Ranking minibinder variants against a bacterial thioesterase

Target thioesterase: MFTQTMIAGWGDMDFNSHMRNTAYLDKSADSRMLFFAAHGFSAQEFARRRIGPVVRKDEVDYFREVNLLETIEVGLSLAGLSEDGSRFRLCNEFTRADGKPSARVISTGGWLDLAARKLIVPPEALLAAMRLLPRTDDFVALPSSV

Starting minibinder, 75 residues: DDNEPAGRVRFEYDYFLEDGGRWIRIEIHVRVFRGGKSFKDSATVRANLTKLSQFQVQDMVFDQFFARIGDLLRQ

Predicted structure:
């Protein structure tokens, strides 16, 4: 299981002192980049290879608000994957310190060759890393995007 | 988990490469669902890929929606 403990900081708050909607998207991206980095794909490695993830859809379910300086657990799991890895669905679940859910983010996307400006199959090592993630109960196989 | 979500938001991003791939136009479509009702909005951002990353462009557009999405989810 891949999880990260994060804090709802001042920059994460909306004008009503609750964690803003886009902060969940930002922390989801952080969770994913930390996972990729742990498997040899740091931001620097992505830049060196001139590849990167591209998100086509974000779906967010909001359950409970998060207050300033609350601790949240951010989980990462796989909600879908094409056989060649060219398309993915990644799920981040946000859990409050009291064990109750705050939000769930599902992002659907693929991989882009930044030099050629086209969708690609990810490097074999990156695909292998994606397959190590726990699967959601509603995991679906996806069609290839290339 | 038996908890029902208080609201849902869907962001869909359409990417269009322009001027030989030096520029990108991103259409962002937002749909907010709460209480059996929905609200939708959209914005378009165009940026030079030689100067800004895709994530920086997306952040610029998300700021446009920030307060409005928050208000709709709290209604």
């Amino acid at each position: 299981m891949f999880t990260q403990t994060m804090i709802a900081g001042w920059g994460d708050m909306d004008f009503n002192s609750h964690m803003r909607n886009t902060a969940y998207l930002d922390k989801s991206a952080d969770s994913r980049m930390l996972f990729f980095a742990a498997h040899g794909f740091s931001a620097q490695e992505f830049a060196r290879r001139r590849i990167g993830p591209v998100v086509r859809k974000d779906e967010v379910d909001y359950f409970r608000e998060v207050n300033l300086l609350e601790t949240i657990e951010v989980g990462l799991s796989l909600a879908g994957l094409s056989e060649d890895g060219s398309r993915f669905r990644l799920c981040n679940e946000f859990t409050r310190a009291d064990g109750k859910p705050s939000a769930r983010v599902i992002s659907t996307g693929g991989w882009l060759d930044l030099a050629a400006r086209k969708l690609i199959v990810p490097p074999e090592a990156l695909l292998a890393a994606m397959r190590l993630l726990p699967r959601t109960d509603d995991f679906v196989a996806l069609p290839s995007s290339v | 988990d038996d908890n029902e979500p208080a609201g849902r938001v869907r962001f869909e991003y359409d990417y269009f490469l322009e001027d030989g791939g030096r520029w990108i136009r991103i259409e962002i479509h937002v749909r907010v669902f709460r209480g059996g009702k929905s609200f939708k909005d959209s914005a378009t951002v165009r940026a030079n890929l030689t100067k800004l990353s895709q994530f920086q462009v997306q952040d610029m557009v998300f700021d446009q929606f920030f307060a409005r999405i928050g208000d709709l989810l709290r209604q």

The site on the target comprises a strand running from V54 to Y62, the loop residues F63 and R64 after it, R117 on another strand, and a patch made of R20 and the helix residues N21, T22, L25 and D26. The starting binder pairs its first strand with the target's V54 to Y62 strand, backbone to backbone, and lays its helix against the patch. All structures and binding effects here are computed from modelled interfaces, and none is measured. Mutations are always in the binder, and each variant is made from and compared with the reference, the best design so far.

Binder Y13 lies against target V55, R56, K57 and D58, pairs with the R56 backbone and hydrogen-bonds to D58. Which way does predicted affinity move with Y13->M? Downward. Methionine touches target D58 and pairs with its backbone instead. The pose shifts, and binder V9 replaces A6 and G7 as the backbone partner of target Y62. The aromatic ring may help hold the two strands in register.

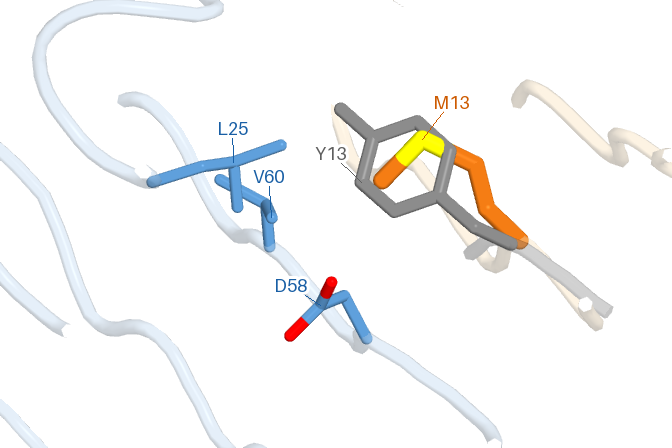
Y13->M, with the old side chain in gray, the new one in orange and target L25, D58 and V60 in blue. Dashes in these pictures mark polar contacts in a single prediction; the text follows the consensus of the predictions, so the two can differ.

The next variant combines Y13->V, at the same tyrosine, with F11->N, replacing a ring that touches target L25 and D58 while its backbone pairs with D58. Is predicted binding stronger or weaker? Weaker. Binder N11 now pairs with target V60 and binder V13 with target D58, so the strand has slipped by two residues. Losing either ring could contribute, and this variant cannot separate them.

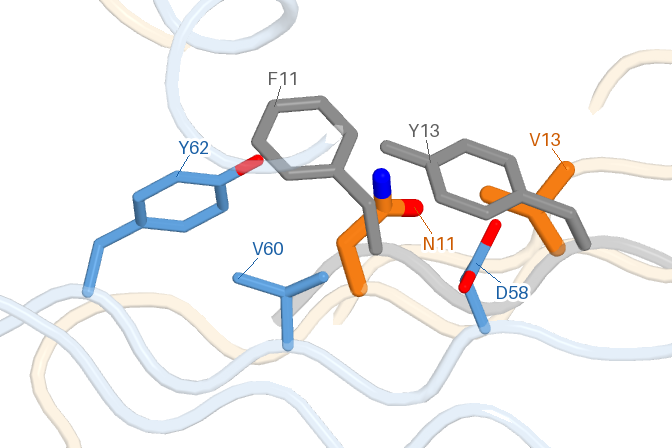
F11->N and Y13->V with target D58, V60 and Y62.

Binder R74, on the helix, forms a salt bridge with target D14. Would R74->H, together with F11->E at the ring beside target L25 and D58, give a better or a worse binder in the model? A worse one. H74 has no consistent partner, and the strand slips again, with E11 pairing with target V60 and hydrogen-bonding to N21 and Y62. A carboxylate probably fits poorly between a leucine and an aspartate, though the lost salt bridge may also matter.

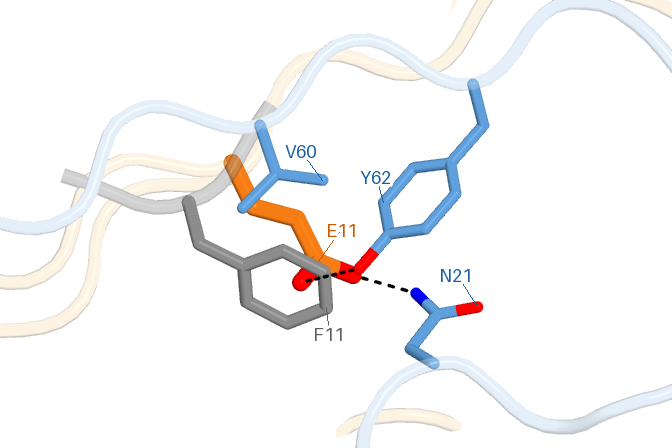
F11->E with target N21, V60 and Y62.

Binder P5, in the loop before the first strand, rests against target D61 and F63. Is P5->F a gain, a loss or neutral for predicted binding? Neutral, so the starting design remains the reference. In a shifted pose, phenylalanine reaches target Y62, R64 and E65 and pairs with the F63 backbone. Losses elsewhere plausibly offset this, including the bond from binder A6 and the contact from binder L73 to target Y62.

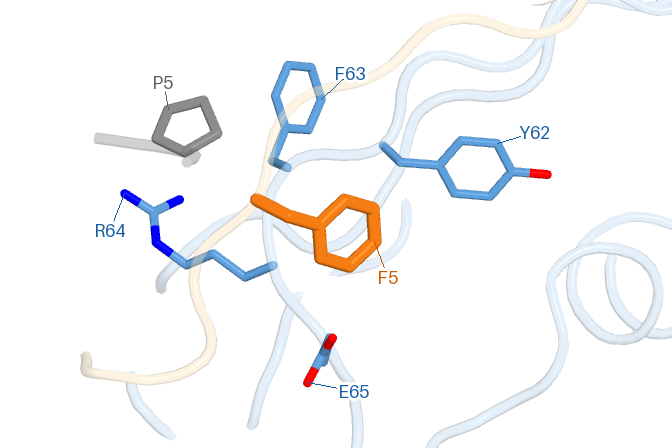
P5->F with target Y62, F63, R64 and E65.

F11->L puts a smaller hydrophobic side chain where the ring meets target L25 and D58. Would skipping it mean missing a better predicted binder? Yes, and this variant becomes the reference. Leucine gives up target L25 but keeps both the contact and the backbone bond with D58. Farther along, target R56 gains a hydrogen bond from the binder's Y13 backbone, a salt bridge from binder D14 and a contact from binder Y15. A compact nonpolar residue may let the strand settle more closely without the slip seen in the asparagine and glutamate variants.

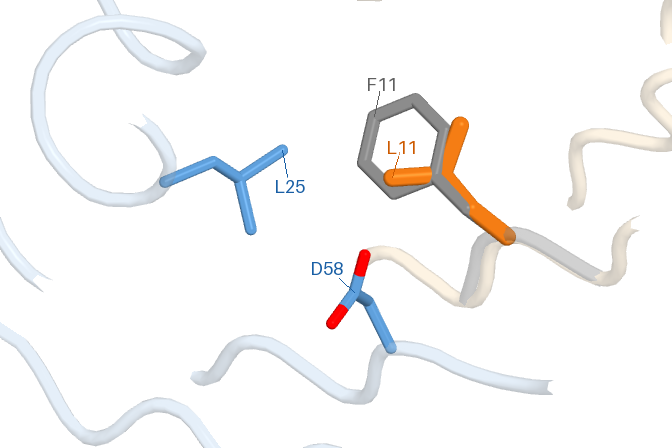
F11->L with target L25 and D58.

Binder E4, in the opening loop, only grazes target F63. Is the E4->D variant predicted to out-bind the reference? No, it falls far short. Aspartate makes no lasting contact and the pose shifts, taking binder P5 away from target D61 and F63 and breaking the bond between binder A6 and target Y62. The slight contact at position 4 does not explain so large an effect.

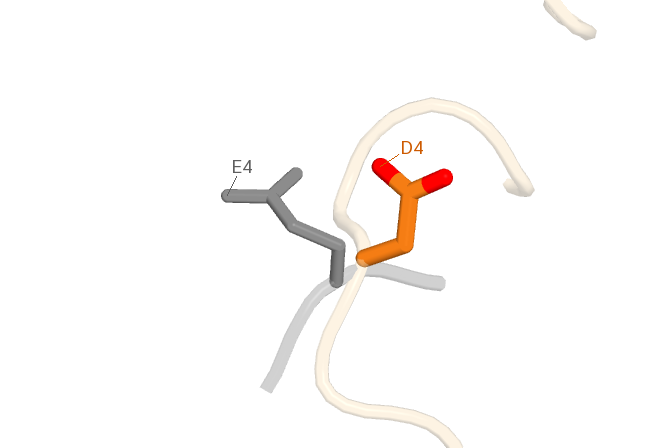
E4->D, with no target residue near enough to draw.

E4->R reverses the charge of that same loop residue at the edge of target F63. In which direction does computed affinity move? It stays about level, and E4 is retained. Arginine also just brushes target F63. The contacts with target R56 that came with F11->L disappear at no clear cost, which cautions against crediting them for that earlier gain.

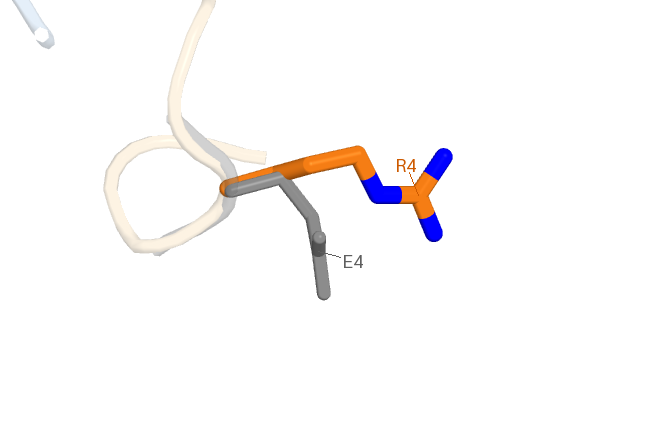
E4->R, with no target residue within drawing range.

On the binder helix, F65 makes only glancing contact with target T22. Which word fits the predicted binding of F65->I, stronger or weaker? Stronger, and I65 joins L11 in the reference. Isoleucine sits against target T22 and L25, although a few polar contacts elsewhere are lost, including the salt bridge from binder D14 to target R56. The short, branched side chain seems to fit the target helix better than the ring does.

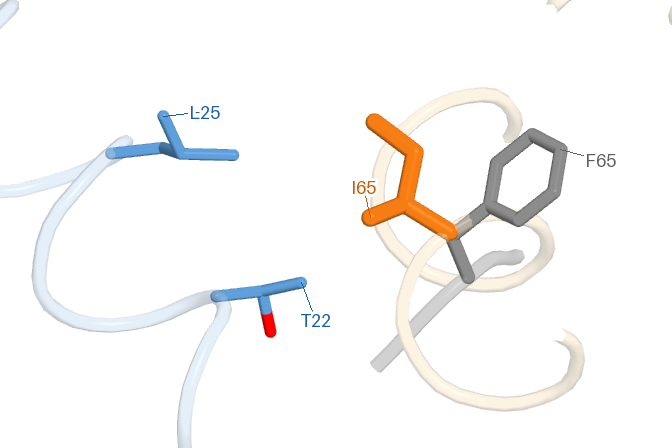
F65->I with target T22 and L25.

Y13->V now comes alone, removing the ring that spans target V55 to D58. Would this variant be expected to hold the target better or worse than the reference does? Worse. Valine is left with a backbone bond to target D58, and the strand slides so that binder L11 pairs with target V60. Valine generally suits strands, so this suggests that position 13 needs the broad surface of a ring more than a preference for strand geometry.

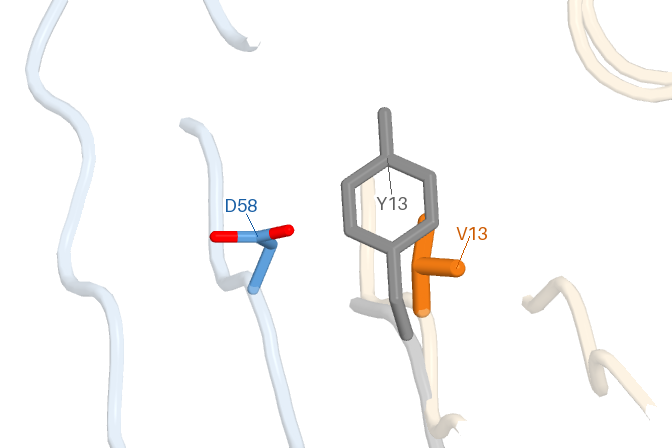
Y13->V with target D58.

Binder D2, in the opening loop, skims target F63 and R64, while L17, on the first strand, leans on target R117. Do D2->L and L17->I together count as a predicted gain, a loss or neutral? Neutral, and neither is kept. L2 finds no regular partner and I17 still meets target R117, so the interface changes little.

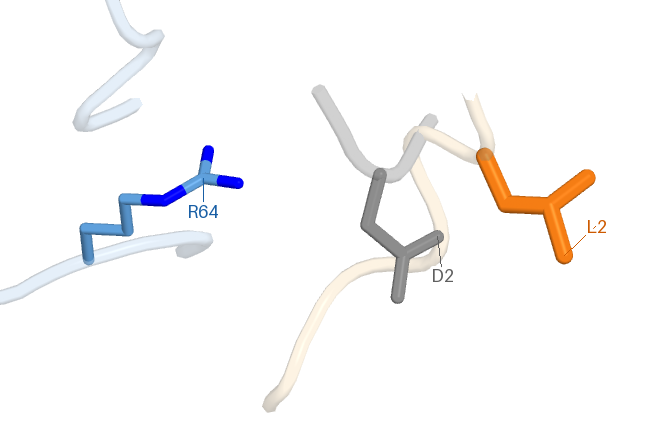
D2->L with target R64.

Binder G7 offers only a backbone bond to target Y62, and F66, on the binder helix, lies against target D14 and R20. Would passing over G7->Y with F66->D mean missing a better predicted binder? Yes, a far better one, and both mutations enter the reference. Y7 keeps the backbone bond, nestles against target N21 and Y62 and hydrogen-bonds to N21. D66 forms a salt bridge with target R20 and hydrogen-bonds to the backbone and side chain of T22. Binder D14 also regains its salt bridge to target R56. The ring probably fills space that glycine leaves empty, while the carboxylate suits a patch rich in hydrogen-bond donors, but the credit cannot be divided between them.

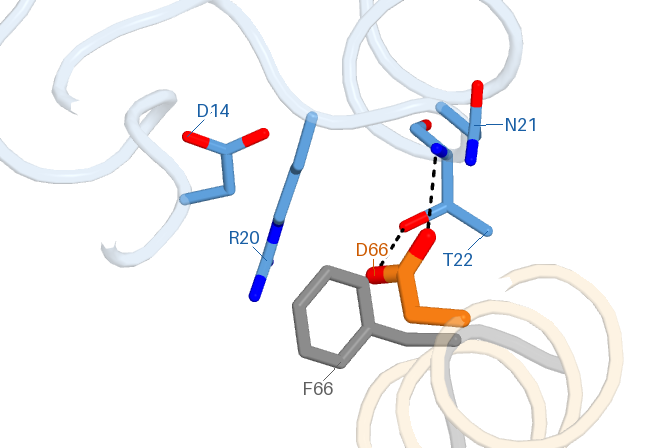
F66->D with target D14, R20, N21 and T22.

Binder F62, on the helix, covers target T22, L25 and D26. Can the F62->D variant out-bind the reference in the prediction? No, it ties and is not kept. Aspartate touches target T22 and sits near the like charge of D26, which loses its hydrogen bond from binder Q58. For all its contacts, the ring appears to contribute little.

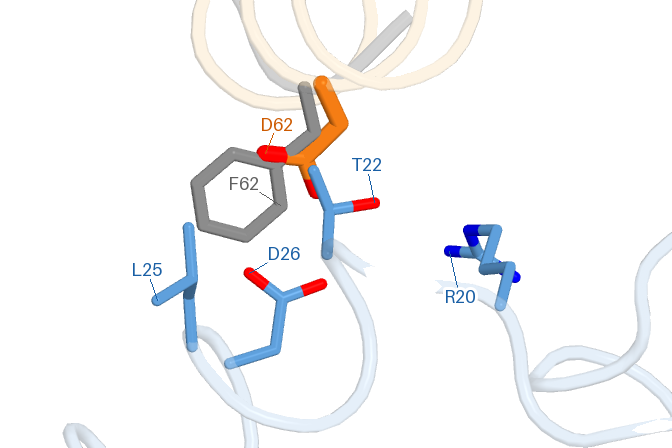
F62->D with target R20, T22, L25 and D26.

Binder A6 pairs with the backbone of target Y62, and binder Y13 still stretches across target V55 to D58. Where does predicted affinity go with A6->L and Y13->A? Down. L6 keeps its backbone bond and adds contact with target F63. A13 retains only the backbone pairing with target R56, and binder Y15 loses its hold on target V54 and V55. The other results at position 13 make the missing ring the likelier cause, although it is not isolated here.

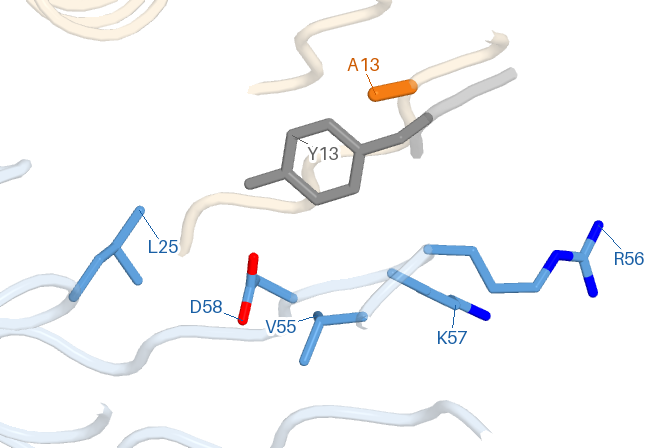
Y13->A with target L25, V55, R56, K57 and D58.

Y7->F removes the hydroxyl from the binder residue that touches target N21 and Y62 and hydrogen-bonds to N21. Is modelled binding stronger or weaker? About equal, so Y7 stays. Phenylalanine loses target N21 but keeps the contact and backbone bond with Y62. The hydrogen bond to N21 therefore looks dispensable.

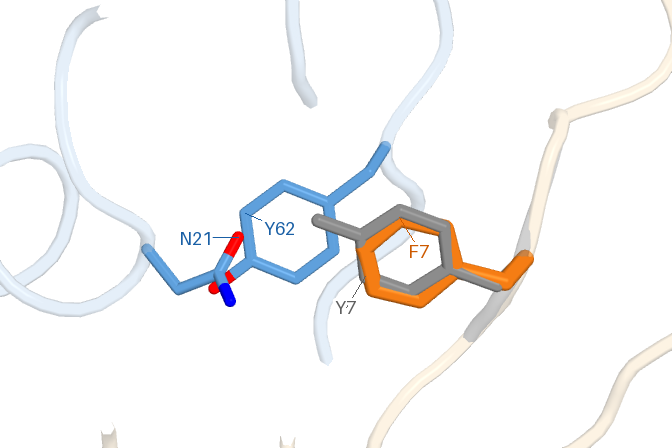
Y7->F with target N21 and Y62.

F62->S puts a small polar residue in place of the ring over target T22, L25 and D26. Would predicted binding be better or worse? Neither, and the reference stands. Serine reaches only target T22, and binder Q58 again lets go of target D26. As with aspartate, this suggests that position 62 does not need bulk.

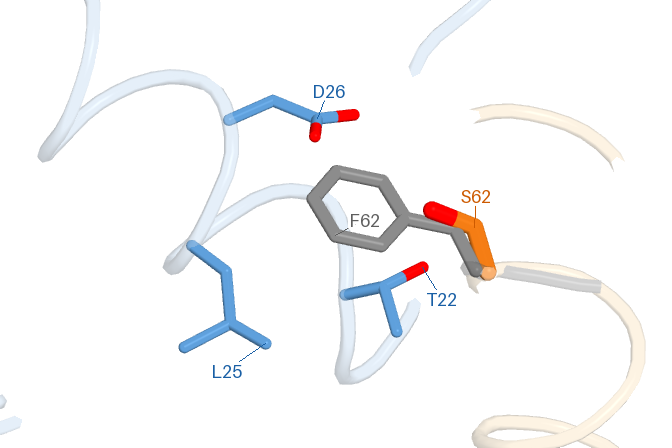
F62->S with target T22, L25 and D26.

D66->E lengthens the binder side chain that forms a salt bridge with target R20 and hydrogen bonds with T22. Is the computed effect on binding a gain, a loss or neutral? Neutral, and D66 remains. Glutamate still touches target R20, without the salt bridge, and hydrogen-bonds to the backbones and side chains of N21 and T22. Either acid appears able to satisfy this patch, with the added hydrogen bonds perhaps making up for the bridge.

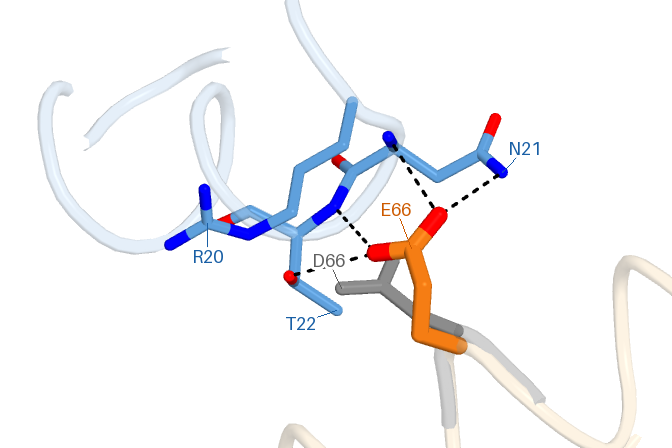
D66->E with target R20, N21 and T22.

Binder Q58, on the helix, hydrogen-bonds to target D26. Would leaving out Q58->N mean missing a better predicted binder? No, it ranks about the same and is not kept. The shorter amide still bonds to target D26, which probably accounts for the tie. The salt bridge from binder D14 to target R56 drops out with no evident penalty.

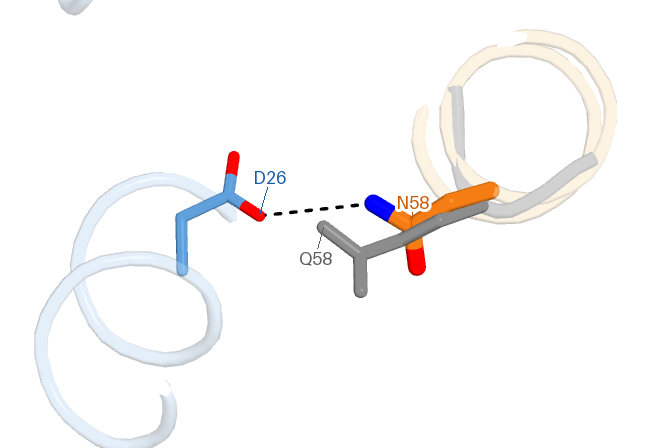
Q58->N with target D26.

E4->N alters the loop residue that grazes target F63, and Y13->F takes the hydroxyl off the tyrosine that spans target V55 to D58 and hydrogen-bonds to D58. Is the variant with both expected to out-bind the reference? No, it ties, and neither is carried forward. N4 remains marginal. F13 loses its contacts with target K57 and D58 but stays against V55 and R56 and keeps its backbone bonds to R56. Alongside the methionine, valine and alanine variants, this suggests that the ring matters more than its hydroxyl.

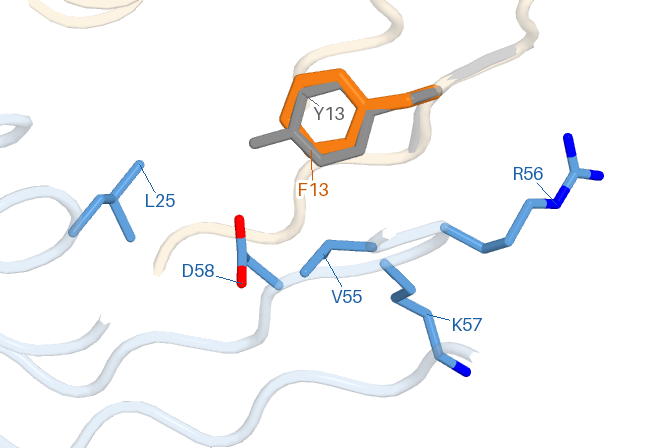
Y13->F with target L25, V55, R56, K57 and D58.

F62->T swaps the ring lying over target T22, L25 and D26 for a small, branched polar residue. Which way does predicted affinity move? It holds about steady, so F62 stays. Threonine touches only target T22, and the links from binder Q58 to target D26 and from binder D14 to target R56 are lost. Like aspartate and serine, it points to a tolerant position.

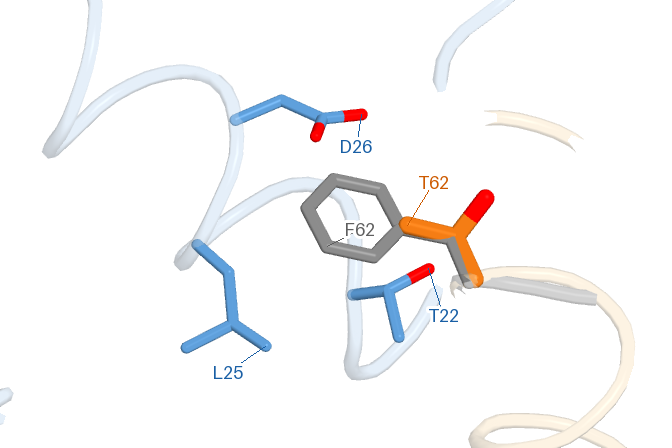
F62->T with target T22, L25 and D26.

The best design overall carries G7->Y, F11->L, F65->I and F66->D. It is predicted to bind far better than the start, and its interface is modelled with confidence.

Final sequence: DDNEPAYRVRLEYDYFLEDGGRWIRIEIHVRVFRGGKSFKDSATVRANLTKLSQFQVQDMVFDQIDARIGDLLRQ

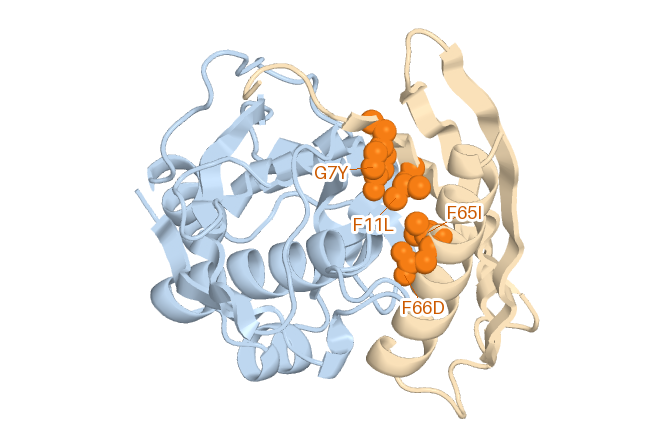
The whole final complex, with the target in pale blue, the binder in pale orange and the side chains that differ from the start as orange spheres.

Against this target, the predictions favor a binder strand held in register, with binder positions 6 and 7 paired to target Y62, 9 to V60, 11 to D58 and 13 to R56. Along that strand they favor an aromatic ring at 13 and a compact hydrophobic residue, leucine, at 11. On the binder helix, isoleucine at 65 suits the surface around target T22. The largest predicted gain comes from combining a ring at binder position 7, against target Y62, with an acid at 66, facing target R20 and T22. Tyrosine or phenylalanine serves at 7, and aspartate or glutamate at 66.

The predictions argue against non-aromatic residues at binder position 13 and aspartate at 4. They also disfavor asparagine or glutamate at 11, although these appear only alongside other mutations. Most of these losses come with a shifted strand pairing. Binder position 62 tolerates small polar residues, and the salt bridge from binder D14 to target R56 comes and goes with little predicted effect, so a contact visible in a model is not necessarily one that the interface depends on.